User: Which surface does this nanobody cover on the peptidase A2 domain-containing protein from Sorangium cellulosum?

Target: MAKGTMRLDGDAQPWAVSSARYRVATEHEGTLLTVAVRCRIAGLPFESQALLDTGAAWSIIGGDLADLLQAQLGTSGQTMILLTRLGRIRGVLHDLDVVLVAERGESLTVSGSIVVAPGWIGPIVLGYRGFLERLRFALDPGCGPDDAWFFFSSAG

Starting nanobody: QVQLQESGGGLVQAGGSLRLSCAASGRTDDILTVGWFRQAPGTEREFVAAIFVKSGTTYYADSVKGRFTISIDKAKNTVYLQMNSLKPEDTAVYYCAAYLSARKSSDPIYWGQGTQVTVSS

In silico complex, binder last:
Amino acid sequence: MAKGTMRLDGDAQPWAVSSARYRVATEHEGTLLTVAVRCRIAGLPFESQALLDTGAAWSIIGGDLADLLQAQLGTSGQTMILLTRLGRIRGVLHDLDVVLVAERGESLTVSGSIVVAPGWIGPIVLGYRGFLERLRFALDPGCGPDDAWFFFSSAG
Amino acid sequence: QVQLQESGGGLVQAGGSLRLSCAASGRTDDILTVGWFRQAPGTEREFVAAIFVKSGTTYYADSVKGRFTISIDKAKNTVYLQMNSLKPEDTAVYYCAAYLSARKSSDPIYWGQGTQVTVSS
């Protein structure tokens, strides 16, 4: 199979032609194993890292980036309250374009439903509802952290 | 309202260095982020670097990473772009831009007038 592609057994065409290496990110100086991928948020001119988290119901953007997004998008919208380990987080649900940056194949633009919450002090989280459920993806850990690949395509 | 004044542009030989300044005046308390953009003749304006005023977090375009450094002197309300190892493809008009809190404005971005950087081979 060509590098950067993924097929289901028996398929003539790969279901994913886009891929990028993912990184193990530490949240507290080596206390967590996470899956970090490169993305661009809402047409901003710079890349961010985001954690893929199928256990998160919603995607969250916080901190400085949330402040910037609110300056661009306003604060009108559906208010969300998310229960996290650090307490309740209040944010506003926005539909945002997120570009998953590819090293192989084409980058993929996902129209995601993302909670923008300035009080969130964690990383960007790409959760299930409104984001990962719209993708087909695979994680291939390879032979080590420099050979771990994230494969992705739209689900429909 | 905010006014931005760029300075520090000029002519430099390849391999040289320049430092650009972006002095902010007016109601600067609402500035969230200051960025540098550039535009070469016949091209679209492109992002160069940004700094978040509160945290000091920085972002860079891939084309300048490792060569350019953005910094801020909060006491002077001035953002700097230190440009090292300059190449002819860095030739452009460099613009400073400030992103403000949405709380006070429907148009949260202000631009300076630009400063020319020319890198000769």

Reply: It covers a helical stretch and a neighbouring loop, with numbering sequential along each chain. On the target loop, Pro45 meets binder Phe37 and Phe47, while Phe46 meets binder Phe47, Phe52 and Tyr59. Along the helical stretch, the binder's CDRs reach target Asp64, Leu68 and Gln72. Every structure and binding verdict here comes from computation, not experiment.

User: What do A102G and R103S do in CDR3?

Reply: Predicted affinity rises, and this design becomes the parent sequence. Gly102 grazes target Ala71 as alanine does, but Ser103 forms a backbone-to-backbone hydrogen bond with Ala71, where arginine has no stable contact. Binder Ser105 and Ser106 also engage target Gln72 and Gly43, respectively. Smaller residues may let the loop settle closer, though neither swap is isolated.

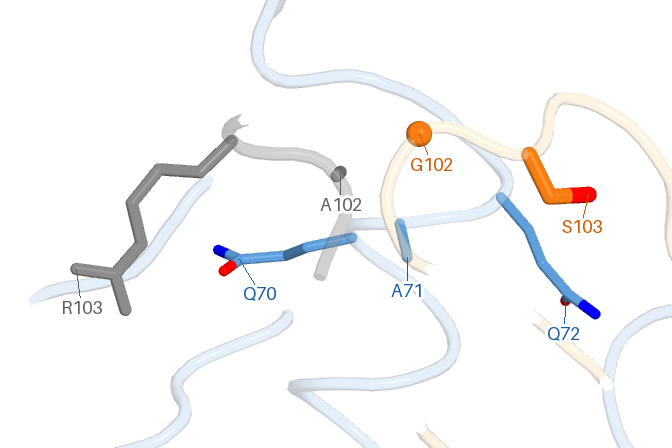
A102G and R103S near target Gln70, Ala71 and Gln72, with old side chains gray, new ones orange and target residues blue. These views use one predicted model apiece and draw its polar contacts as dashes; some don't hold up in repeat predictions, and the text doesn't count them.

User: What about S55Y with S103M?

Reply: Predicted binding is greatly reduced. In the parent sequence, CDR2's Ser55 hydrogen-bonds to target Asp64 and Ser103 to Ala71, whereas this design has no reliable placement. Either bulkier side chain could be responsible.

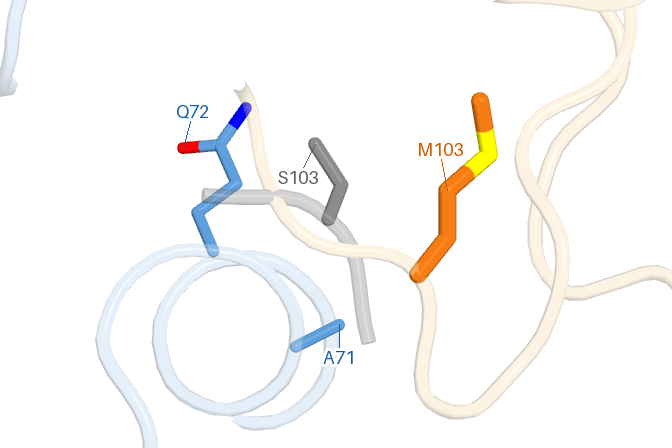
S103M beside target Ala71 and Gln72.

User: And K54R with Y99V?

Reply: The pair is predicted to be tolerated, without displacing the parent sequence. Neither lysine nor arginine at binder position 54 holds a lasting contact. Val99 in CDR3 keeps tyrosine's packing on target Leu68 but loses Pro45. The Ser105 and Ser106 contacts also go, perhaps offset by binder Leu32 reaching target Asp67.

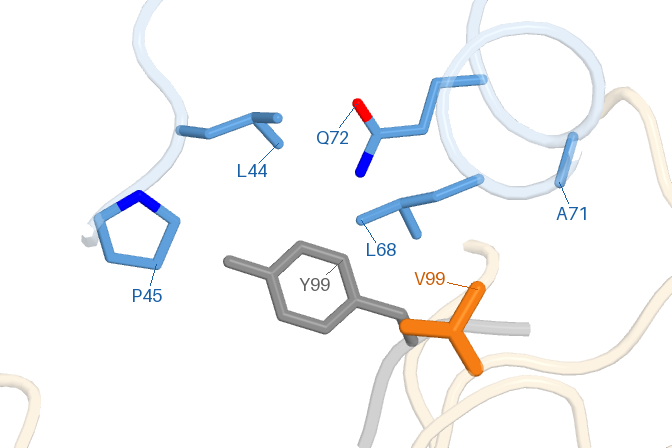
Y99V with target Leu44, Pro45, Leu68, Ala71 and Gln72.

User: How do T33S and G102F fare?

Reply: Predicted affinity falls sharply. Thr33 in CDR1 brushes target Leu68 and Gly102 brushes Ala71, but after the swaps no dependable arrangement emerges. A phenyl ring may crowd the turn of CDR3, although the loss of threonine's methyl group could also matter.

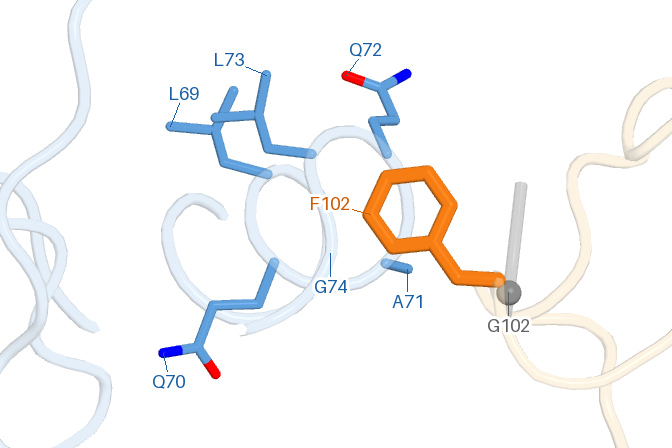
G102F laid onto the parent pose, beside target Leu69 through Gly74.

User: What happens with Y59W and K104R?

Reply: Together they are predicted to be very damaging. Binder Tyr59 rests on target Phe46, and Lys104 only skims Gln72. With both enlarged, the model cannot place the nanobody with confidence, and the effects cannot be separated.

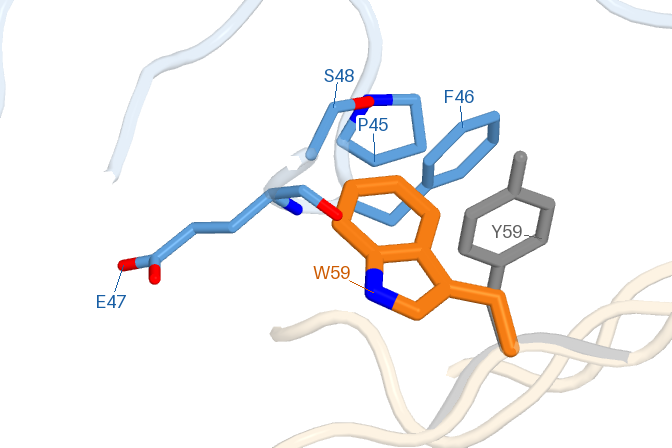
Y59W laid onto the parent pose, near target Pro45, Phe46, Glu47 and Ser48.

User: And K104H alone?

Reply: Predicted binding is strongly reduced, with no trustworthy pose. Lysine's faint contact with target Gln72 does not explain so large a loss. Its charge or flexibility may matter in ways the contacts miss.

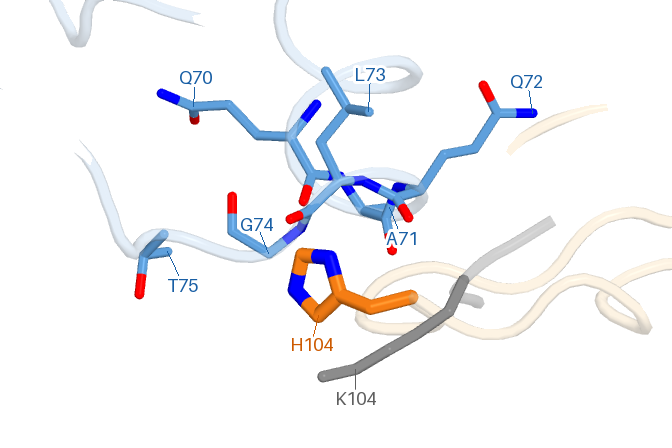
K104H laid onto the parent pose, beside target Gln70 through Thr75.

User: What does S55R do?

Reply: Predicted affinity rises substantially, making this the parent sequence. Serine offers a hydrogen bond to target Asp64. Arginine forms salt bridges with Asp64 and Asp67, adds a backbone hydrogen bond to Asp64, and packs against Gly63 and Asp64. Binder Lys54 now pairs with Asp67 and Thr57 engages Asp64, while Ser106 leaves Gly43. A long, positive side chain appears well matched to this acidic patch.

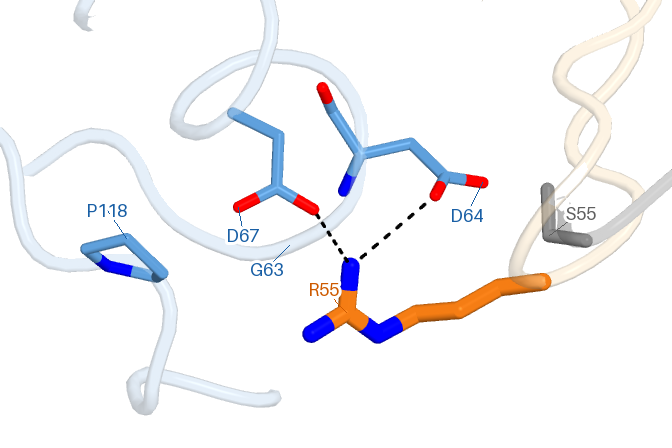
S55R with target Gly63, Asp64, Asp67 and Pro118.

User: What if that position changes again, with R55N?

Reply: The swap is predicted to be severely damaging. Arginine's salt bridges vanish, and the nanobody adopts a different pose in which Asn55 merely grazes target Leu68 and Ala71. Short and neutral, asparagine presumably cannot anchor CDR2 on the aspartates.

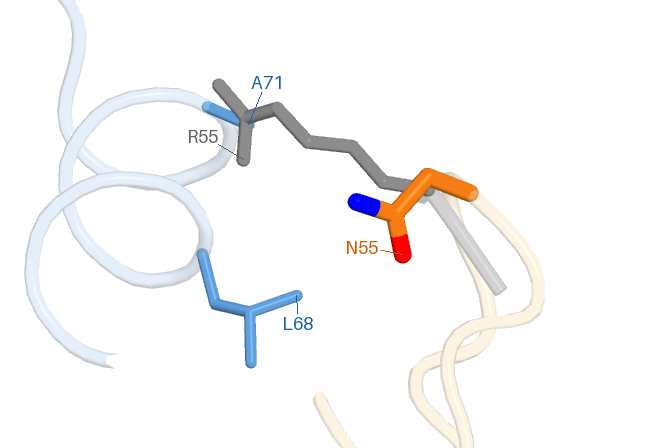
R55N near target Leu68 and Ala71, with the old binder laid onto the new pose.

User: How about T57N, also in CDR2?

Reply: Predicted binding is essentially unchanged, so the parent sequence keeps Thr57. Asparagine retains a hydrogen bond to target Asp64, but threonine's packing and backbone bond there go, as does Arg55's backbone bond. Binder Phe52 gains target Leu65 and Tyr99 gains Gln72, which may compensate.

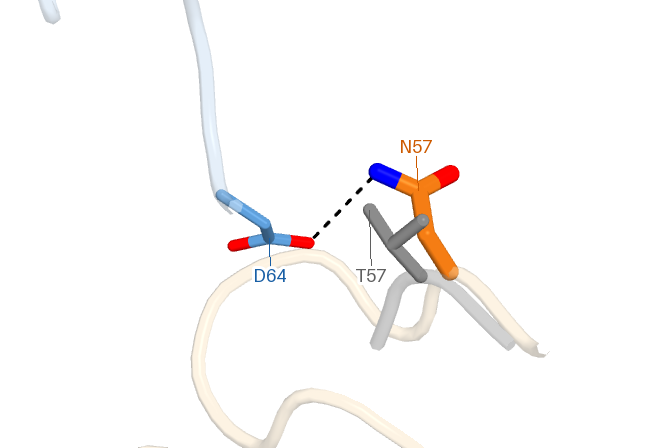
T57N beside target Asp64.

User: And T57N combined with G102S?

Reply: This is predicted to be tolerated, and the parent sequence stands. Asn57 again trades threonine's broader contact for a hydrogen bond to target Asp64. Ser102 loses glycine's light touch on Ala71, apparently at little cost.

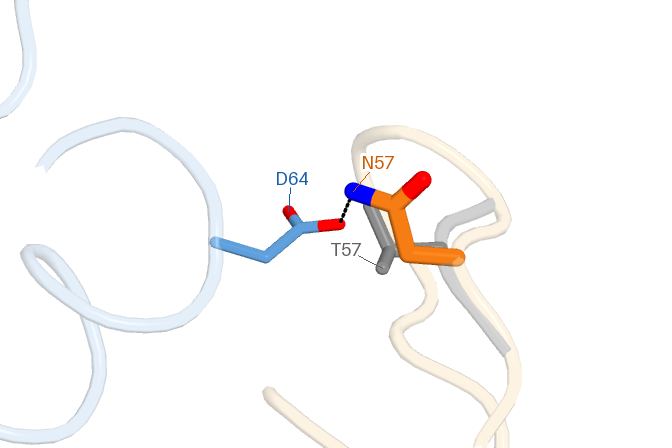
T57N and target Asp64 in the design that also carries G102S.

User: What comes of F52L with T57I?

Reply: Predicted affinity falls steeply, and no convincing complex forms. Binder Phe52 spans target Phe46, Asp64 and Leu68, linking loop and helix, which leucine may be too small to do. Isoleucine also lacks the hydroxyl that Thr57 offers Asp64. Either loss could contribute.

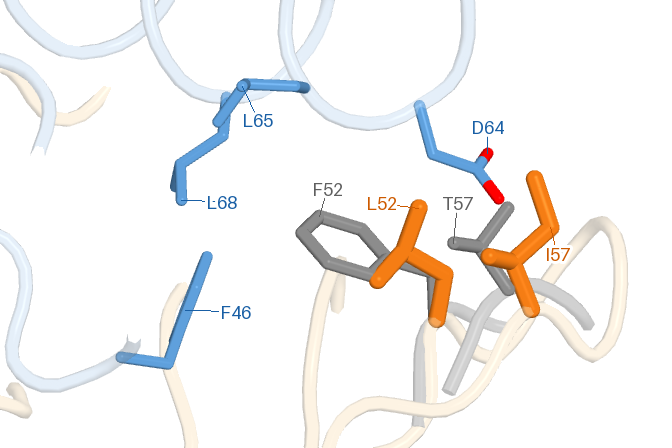
F52L and T57I laid onto the parent pose, with target Phe46, Asp64, Leu65 and Leu68.

User: What about T57A and Y99L?

Reply: Predicted binding is much reduced. Ala57 keeps the packing and backbone bond to target Asp64 but loses the side-chain hydrogen bond. Leu99 holds Leu68 while giving up tyrosine's contact with Pro45. Since valine at 99 is tolerated in an earlier design, the missing polar group at 57 is a plausible cause, though unproven.

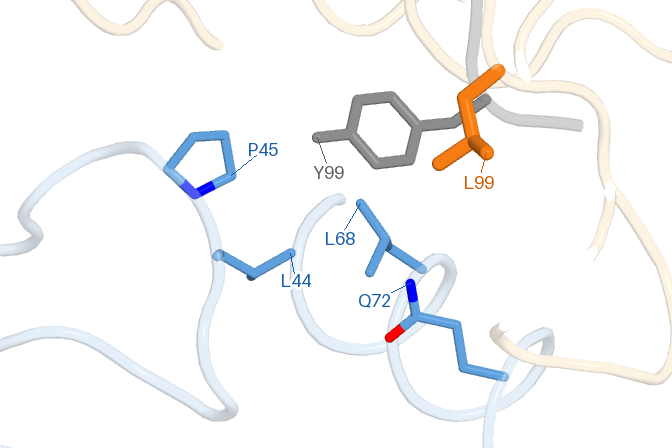
Y99L with target Leu44, Pro45, Leu68 and Gln72.

User: And L32T with Y59L?

Reply: They are predicted to be highly damaging. In CDR1, Thr32 only brushes target Leu68, where leucine packs against it. Leu59 still meets Phe46, yet binder Arg55 and Thr57 lose their backbone bonds to Asp64, and Thr57 its packing. The smaller side chains may seat the nanobody less snugly, but neither can be singled out.

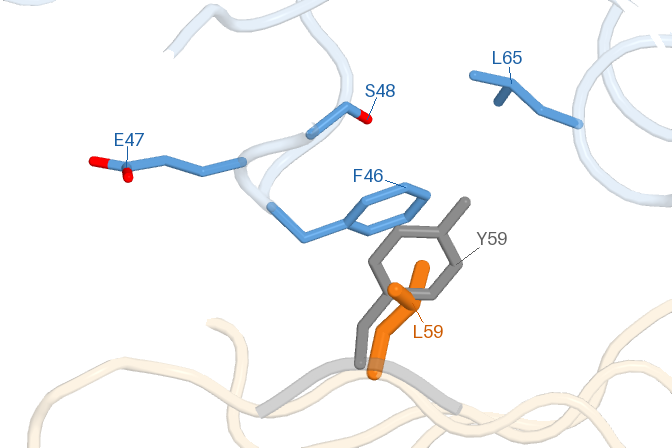
Y59L with target Phe46, Glu47, Ser48 and Leu65.

User: How does T33V with T57N fare?

Reply: Predicted binding is improved, and both swaps enter the parent sequence. Val33 lightly touches target Leu68, where Thr33 by now has no stable contact, and Asn57 hydrogen-bonds to Asp64 in threonine's place. Binder Tyr99 gains Gln72, while Leu32 loses its packing on Leu68. Because T57N alone is neutral, valine probably supplies the gain, at least alongside Asn57. A nonpolar group may suit the spot near Leu68, though so faint a contact explains little.

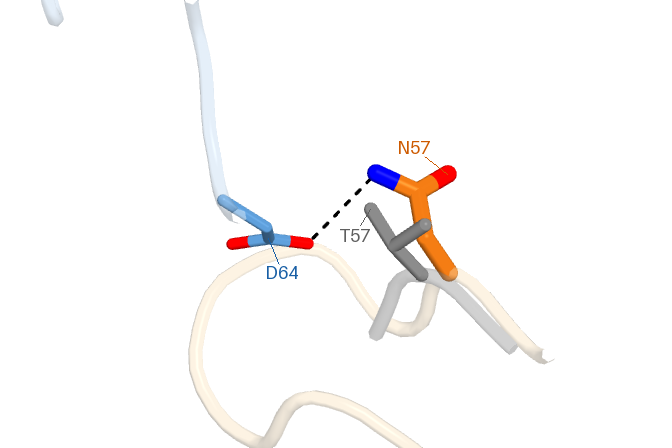
T57N beside target Asp64 in the design that also carries T33V.

User: What does Y59W do by itself?

Reply: Predicted affinity falls markedly. Tryptophan keeps tyrosine's packing on target Phe46 and extends to Glu47 and Ser48, but binder Tyr99 loses Gln72. The larger ring may shift the nanobody, so touching more of the target need not mean fitting it better.

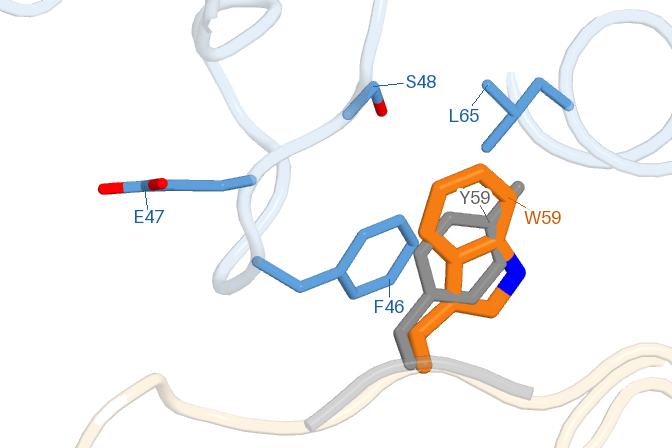
Y59W with target Phe46, Glu47, Ser48 and Leu65.

User: Which design is best overall?

Reply: It is the one carrying T33V, S55R, T57N, A102G and R103S. Its modelled interface is confident, and predicted binding is greatly improved over the start.

Final nanobody: QVQLQESGGGLVQAGGSLRLSCAASGRTDDILVVGWFRQAPGTEREFVAAIFVKRGNTYYADSVKGRFTISIDKAKNTVYLQMNSLKPEDTAVYYCAAYLSGSKSSDPIYWGQGTQVTVSS

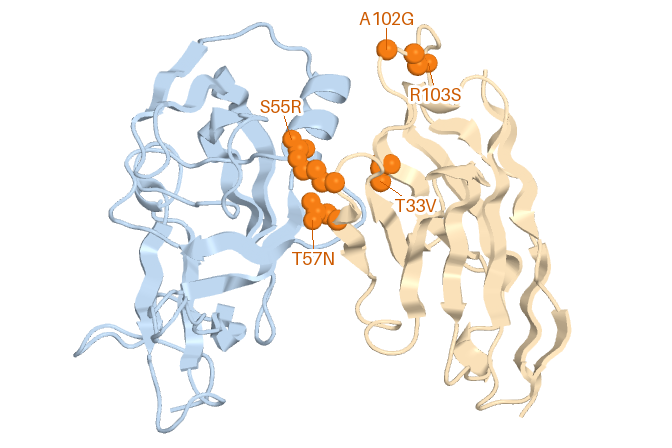
The whole final complex, with the target pale blue, the binder pale orange and side chains that differ from the start as orange spheres.

User: So what does this target want from a binder?

Reply: The predictions favor positive charge against target Asp64 and Asp67. Arg55 is the clearest gain, supported by Lys54 and by a hydrogen-bonding threonine or asparagine at 57.

Aromatic side chains cover the hydrophobic surface: binder Phe37 and Phe47 on target Pro45, binder Phe47, Phe52 and Tyr59 on Phe46, and binder Phe52 and Tyr99 on Leu68. At the edge, binder Asp62 forms a salt bridge with target Arg38, though it also lies near the like-charged Glu47. The predictions also favor valine at 33, small residues at 102 and 103, and keeping Lys104.

The single swaps to avoid are asparagine at 55, tryptophan at 59 and histidine at 104. Bulk at 102 or 103, tyrosine at 55, a nonpolar residue at 57, and smaller side chains at 32, 52 or 59 also look risky, though that evidence comes only from paired swaps.